# Fitting a nanobody to SoxZ

The surface covered by this nanobody was a patch of beta strands and an adjoining acidic loop on a bacterial SoxZ domain-containing sulphur oxidation protein. The structures and binding effects described here are plausible, but all were computed rather than measured.

Target sequence: MIEKRLLNDNITIRKPVQSMVPGTRQPVYDYEVLATGIKARFDPGGTPSSRNVMGQTPKRTFRLFLNPTELKANYEIIRESDGEVFIATDVKNFWGHHLEATVEEKK

Starting nanobody: EVQLVESGGGVVQPGGSLRLSCVASRIDFSISPMAWYRQTPGNQRDWLATITSDGAPNYADSVKGRFTVSRDNAKNTVYLQMNSLRPEDTALYYCRDLATDYWGQGTLVTVSS

Predicted starting complex, target first:
């Protein structure tokens, strides 16, 4: 497990859920809180886009380090220190010792 | 359904102070990180402060030293103490529960002479 002093941020983890508009079959897509106050570290991660594609803005990408918890791709991560919202795009589990994830800004 | 109700807004002179409150219902407030934002017409909401469920605050540089966020978990309430107010602090102020991503309806603060 990663030492807590190295995990200098707090995150909220929310998982994707689908429900129905009451009295209908119309789906509603949202997120449900899974955990709050999870210690984590954001490091600069991902490669900045090397393409200058018209009409596209590069999303900032971070590498997230945290101890074992439920986290999968497409989960929402909120950095509690500033309220910024991210989507997990890749989650690696290192034999139950810790997790490393790639997260992209949700814009 | 979640409800967040802000109050405490009003008209104040430059240099004055106001204390905003946000009362939450139908959430597990004990685990919810809470945040304050503000919005001026034609602009996006600006993050101002977050307080973790354990009471640790964080501030935007623009308000650091003038604004203080705090919480009272027994009352399901988060506060924003605003001191040394300036005309540019005039805005609609919102609270947000980061766990549920719900927002209040806002309370208006006007700073003018």

Numbering runs sequentially along each chain, without an antibody scheme. The target's strands presented R14, V33, T36, E76, I78 and G83, and its loop carried E80, S81 and D82. The nanobody met them with its three binding loops, CDR1 to CDR3, and its framework residue W47. Each design was made from the best so far, called the current lead.

## 1. N58T and A99L

Binder N58, in CDR2, rested against target S81. In CDR3, A99 touched target V33 and hydrogen-bonded through its backbone to target R14. Engineered into the starting nanobody, N58T and A99L greatly loosened predicted binding.

No reliable complex emerged. Leucine may have crowded the strands, but either mutation could have been responsible.

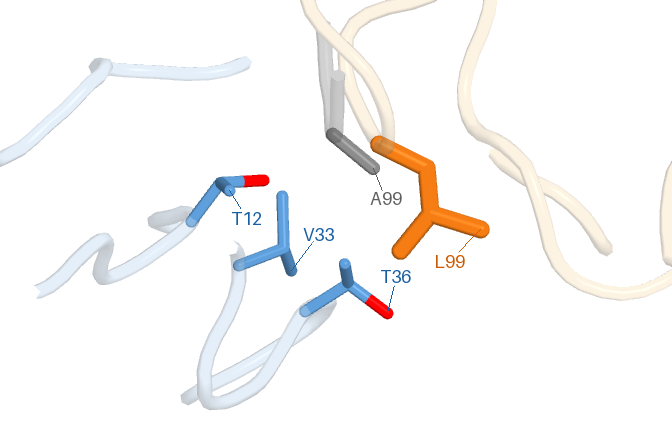
Binder A99L is shown near target T12, V33 and T36, with the old side chain gray, the new one orange and target residues blue. Dashes in these pictures mark polar contacts in a single prediction; only those that persist from model to model count as bonds in the text.

## 2. I31V and T100I

The binder was changed by I31V in CDR1 and T100I in CDR3, where the old backbones hydrogen-bonded to target T36 and R14, respectively. What followed was a severe impairment of predicted binding.

The nanobody could not be placed with confidence. Backbone bonds can survive side-chain changes, so the old contacts did not explain the loss.

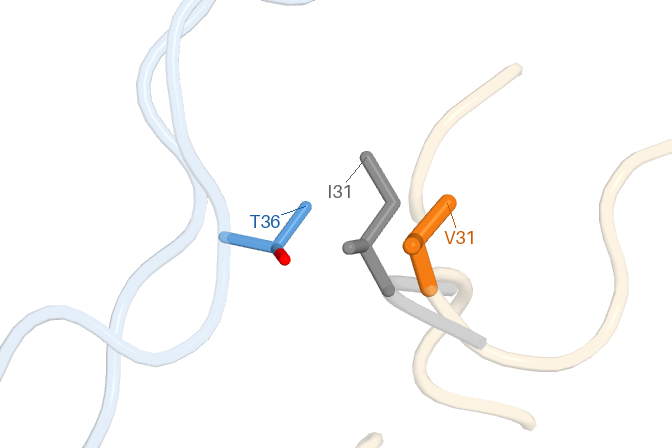
Binder I31V is shown beside target T36.

## 3. D101Q

Binder D101, in CDR3, held its negative charge close to target E76. When the D101Q variant was assessed, it was predicted to bind more strongly than the current lead.

Q101 packed against target R14 and I78. Binder L98 traded target I78 for G83, and binder R96 lost its hydrogen bond to the G83 backbone. Neutral glutamine probably relieved charge repulsion while adding packing. D101Q was carried forward.

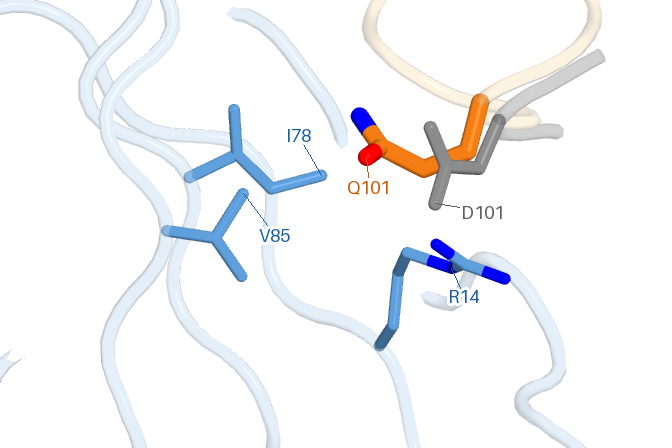
Binder D101Q is shown with target R14, I78 and V85.

## 4. T50V and A99T

Binder T50, in CDR2, touched target E80 and hydrogen-bonded to its backbone, while binder A99 met target R14 and V33. Introduced into the current lead, T50V and A99T produced a large loss in predicted binding.

No dependable arrangement was found. Valine lacks threonine's bonding hydroxyl, and threonine is bulkier than alanine; either difference might have mattered.

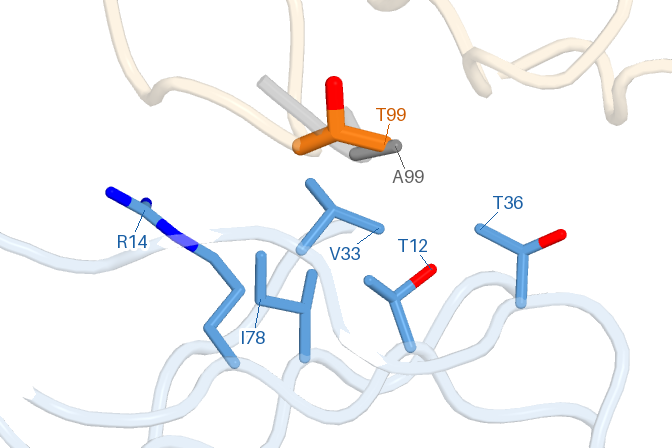
Binder A99T is shown among target T12, R14, V33, T36 and I78.

## 5. P33A and N58D

Binder P33, in CDR1, lay against target T36 and E80, and binder N58 against target S81. Built into the current lead, P33A and N58D sharply weakened modelled binding.

The new contacts were uncertain. Losing proline may have relaxed CDR1, or the acidic target loop may have repelled the aspartate.

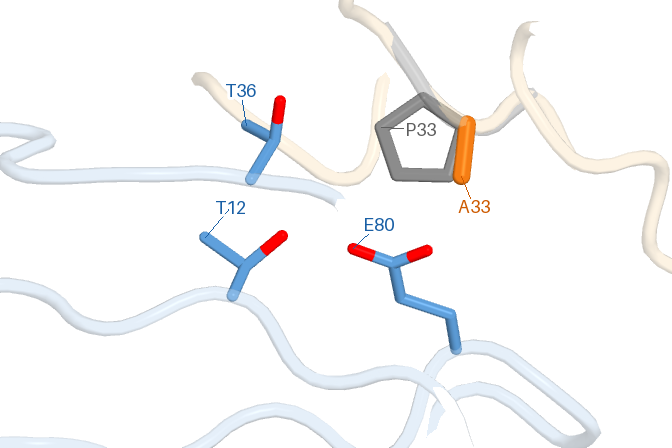
Binder P33A is overlaid on the earlier pose, near target T12, T36 and E80.

## 6. L98D

The mutation L98D replaced a CDR3 leucine that sat against target E80 and G83. The result was a major impairment of predicted binding.

No convincing complex formed. Aspartate probably sacrificed nonpolar packing while bringing a like charge next to E80.

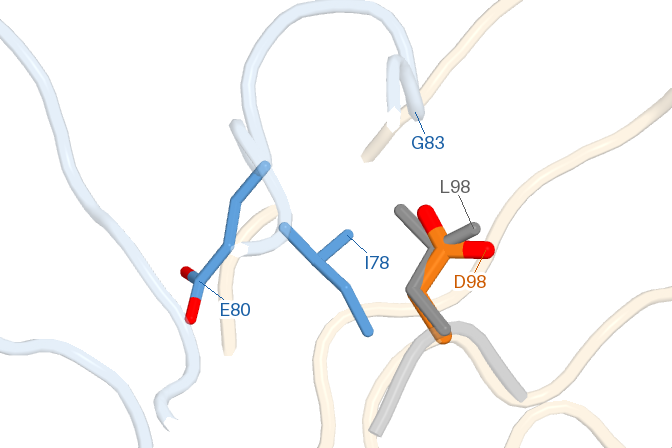
Binder L98D is overlaid on the earlier pose, near target I78, E80 and G83.

## 7. Q101Y

Binder Q101 leaned on target R14 and I78. The Q101Y variant was computed to bind far less strongly than the current lead.

Tyrosine touched target R14, E76, I78 and V85 and hydrogen-bonded to E76, while binder L98 lost target E80. The ring may have displaced CDR3, although the contacts hardly explained so large a drop. Extra contacts need not improve a design.

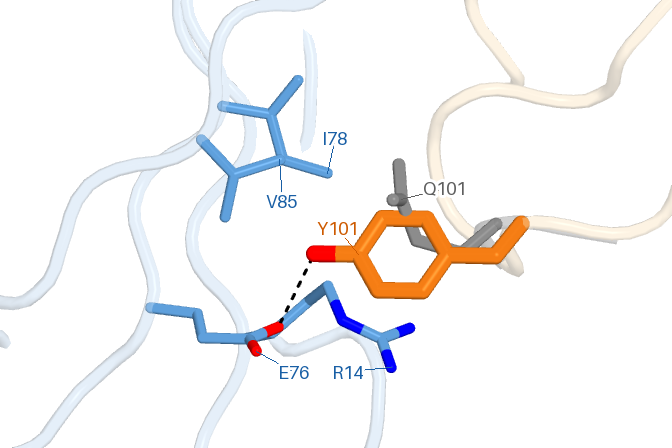
Binder Q101Y is shown with target R14, E76, I78 and V85.

## 8. I31T and L98A

The backbone of binder I31 bonded to target T36, and binder L98 contacted target E80 and G83. Placed in the current lead, I31T and L98A produced a steep loss in predicted binding.

The binding geometry was unresolved. Alanine may have been too short to replace leucine's packing, though its effect was not isolated.

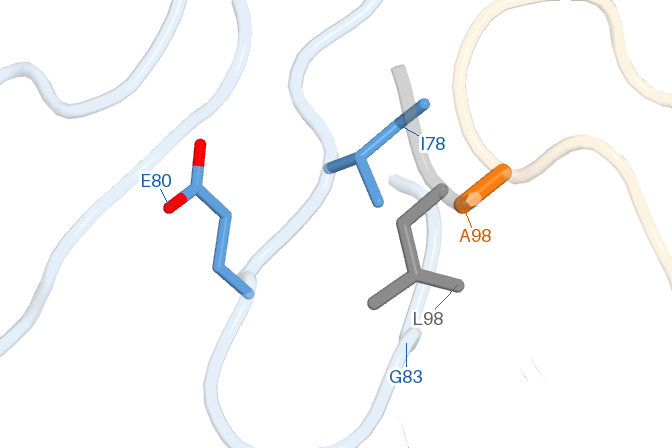
Binder L98A is shown beside target I78, E80 and G83.

## 9. A99T and Q101S

Binder A99 met target R14 and V33, and binder Q101 met target R14 and I78. Engineered together, A99T and Q101S greatly loosened modelled binding.

No trustworthy placement resulted. As in design 4, threonine might have crowded position 99, but serine may also have lacked glutamine's reach.

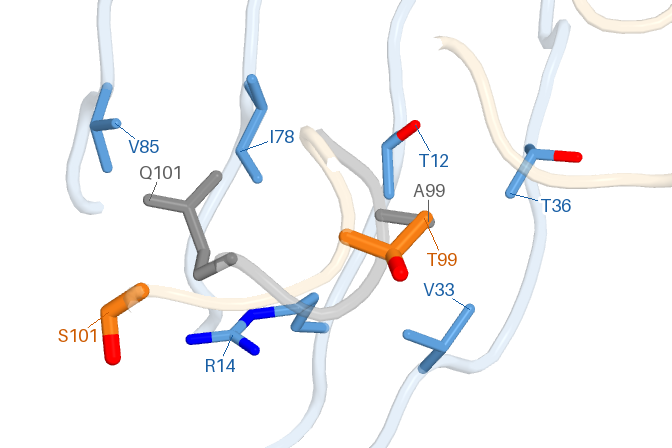
Binder A99T and Q101S are shown with target T12, R14, V33, T36, I78 and V85.

## 10. D54Q and T100W

The binder was changed by D54Q, at a CDR2 position without steady target contact, and T100W, where threonine now only grazed target R14 and V33. There was essentially no net effect on predicted binding, and neither mutation was kept.

Q54 found no lasting partner, while W100 packed against target V33. Binder R96 regained its bond to target G83, and target I78 contacted binder L98 instead of Q101. These shifts may have balanced out.

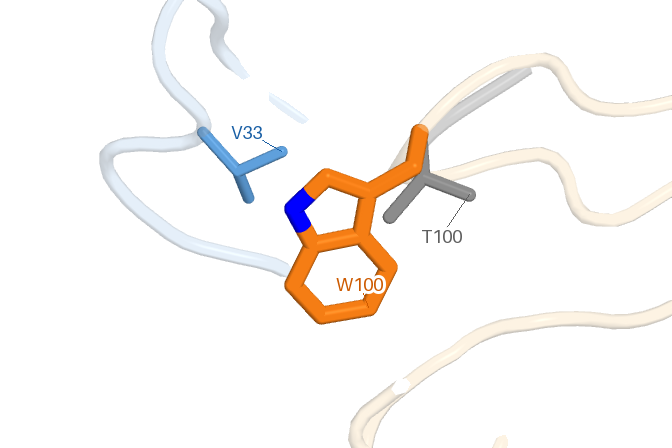
Binder T100W is shown beside target V33.

## 11. I31V and L98H

Binder I31 made its backbone bond to target T36, and binder L98 rested on target E80 and G83. The variant carrying I31V and L98H was predicted to bind much more weakly than the current lead.

V31 kept the bond. H98 hydrogen-bonded to the backbones of target E80 and G83 and touched D82 and G83. However, binder T50 moved from target E80 to S81, and binder P33 lost target T36. The polar ring may have pulled the interface into a poorer fit.

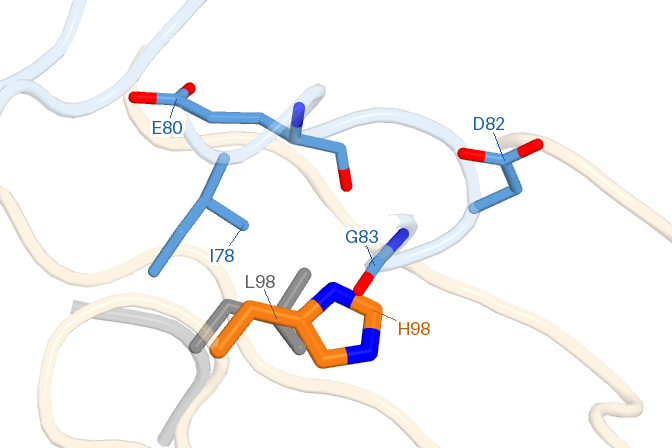
Binder L98H is shown with target I78, E80, D82 and G83.

## 12. I31R and A99R

Binder I31 and A99 made backbone bonds to target T36 and R14, respectively, with A99 also touching target V33. Introduced together, I31R and A99R produced a heavy loss in computed binding.

The complex could not be modelled reliably. Arginine was plausibly too large for alanine's space, although I31R may have contributed.

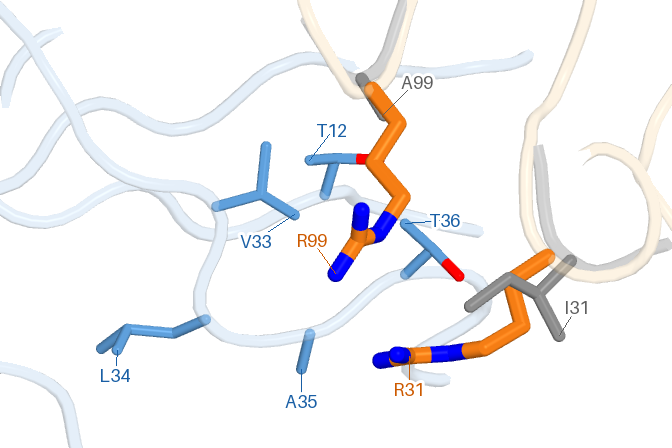
Binder A99R and I31R are overlaid on the earlier pose, near target T12, V33, L34, A35 and T36.

## 13. T50H

Binder T50 lay against target E80 and bonded to its backbone. Engineered into the current lead, T50H severely loosened predicted binding.

No clear docking position emerged. A histidine ring probably could not fit where the small hydroxyl had approached the loop.

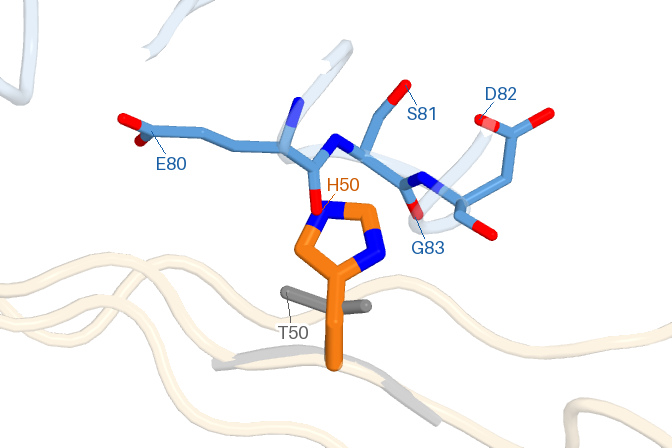
Binder T50H is overlaid on the earlier pose, near target E80, S81, D82 and G83.

## 14. P33E

The mutation P33E replaced the binder proline nestled against target T36 and E80. A large impairment of predicted binding followed.

The nanobody's position was left uncertain. Repulsion from E80 was possible, but losing proline's compact, rigid ring would also fit design 5.

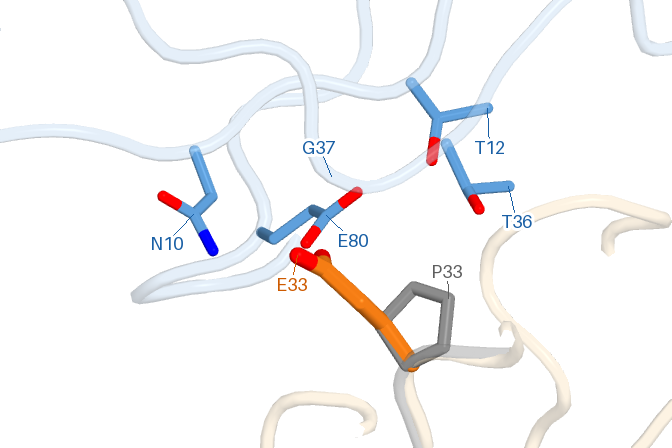
Binder P33E is overlaid on the earlier pose, near target N10, T12, T36, G37 and E80.

## 15. I31P and T50S

Binder I31 hydrogen-bonded to target T36, and binder T50 to the backbone of target E80. With I31P and T50S, the variant was predicted to bind about as strongly as the current lead, which stayed in place.

P31 only brushed T36, and S50 bonded to the backbone of target S81, which binder W47 no longer touched. Binder T52 gained packing against target N10 and E80, and binder S53 bonded to the target G37 backbone. Keeping a small hydroxyl at position 50 may have allowed this compensation.

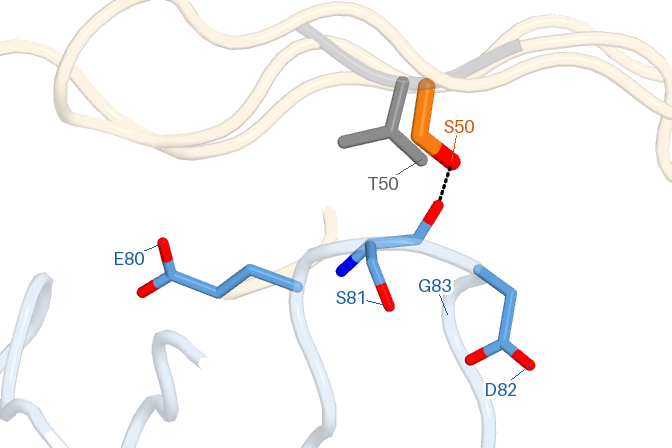
Binder T50S is shown with target E80, S81, D82 and G83.

## 16. T52V and L98F

Binder T52, in CDR2, scarcely reached target N10 and E80, while binder L98 contacted target E80 and G83. Introduced into the current lead, T52V and L98F produced a large loss in predicted binding.

V52 remained marginal, and F98 added target I78 to leucine's partners. These contacts did not explain the loss, though valine may have suited its polar neighbours poorly.

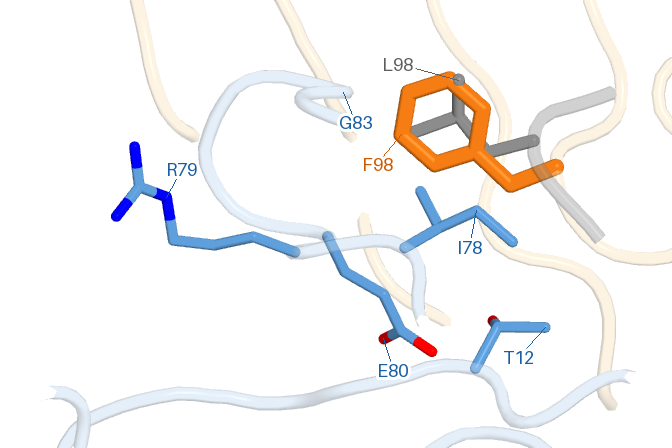
Binder L98F is shown among target T12, I78, R79, E80 and G83.

## 17. D54N and P57I

Neither D54 nor P57, both in the binder's CDR2, touched the target consistently. Engineered into the current lead, D54N and P57I tightened predicted binding, and both were carried forward.

N54 just grazed target N10, and I57 had no steady partner, so contacts explained little. Removing a negative charge or changing the loop's flexibility might have helped, although design 10 had removed the same charge without a net gain.

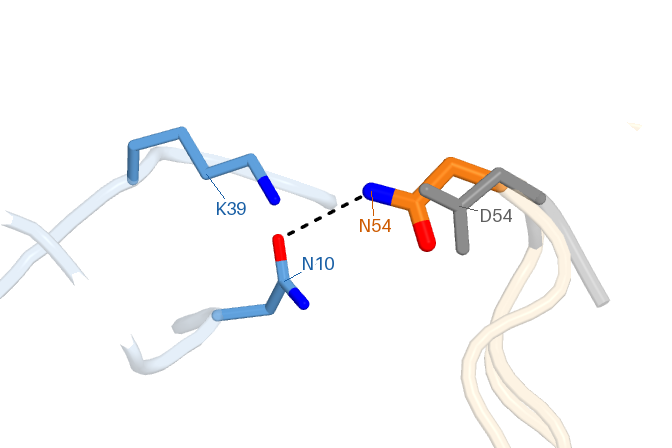
Binder D54N is shown near target N10 and K39.

## 18. T52N and L98F

The binder was changed by T52N, where threonine skimmed target E80, and L98F, where leucine lay against target E80 and G83. What followed was an enhancement of predicted binding, and both mutations were kept.

N52 hydrogen-bonded to target E80, F98 covered target I78, E80 and G83, and binder R96 recovered its bond to the G83 backbone. The contrast with design 16 suggested that a polar residue at position 52 mattered, but positions 54 and 57 also differed, so no single mutation could take the credit.

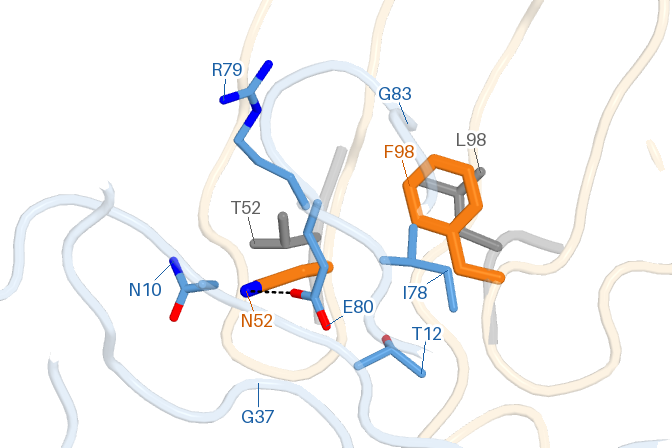
Binder L98F and T52N are shown with target N10, T12, G37, I78, R79, E80 and G83.

## What this target wants from a binder

Design 18 was the best overall, combining T52N, D54N, P57I, L98F and D101Q. Its interface was modelled with confidence, and its predicted binding was far better than the starting nanobody's.

Final nanobody: EVQLVESGGGVVQPGGSLRLSCVASRIDFSISPMAWYRQTPGNQRDWLATINSNGAINYADSVKGRFTVSRDNAKNTVYLQMNSLRPEDTALYYCRDFATQYWGQGTLVTVSS

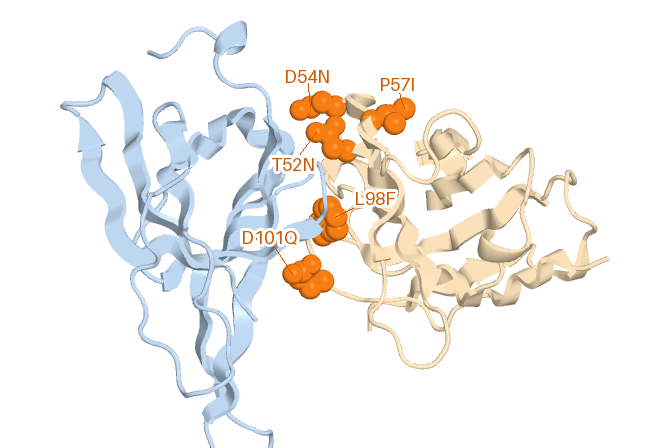
The final complex is shown with the target pale blue, the binder pale orange and the side chains changed from the start as orange spheres.

Around the target's acidic loop, the predictions favored neutral hydrogen-bonding residues: a small hydroxyl at binder position 50 and asparagine at 52, both engaging target E80. Binder W47 and N58 packed against that loop, while binder N54 and R96 bonded to the backbones of target G37 and G83, respectively.

Toward the strands, they favored proline at binder position 33, leucine or phenylalanine at 98, and neutral glutamine at 101, the only mutation shown to help alone. Small alanine appeared to suit 99, although larger residues were tried only alongside other mutations. Positions 31 and 100 each tolerated a substantial change in one pairing.

The predictions argued against acidic side chains near target E76 and E80, rings at binder positions 50 and 101, and added bulk at 99. They also discouraged gaining new contacts at the expense of the existing hold on target E80.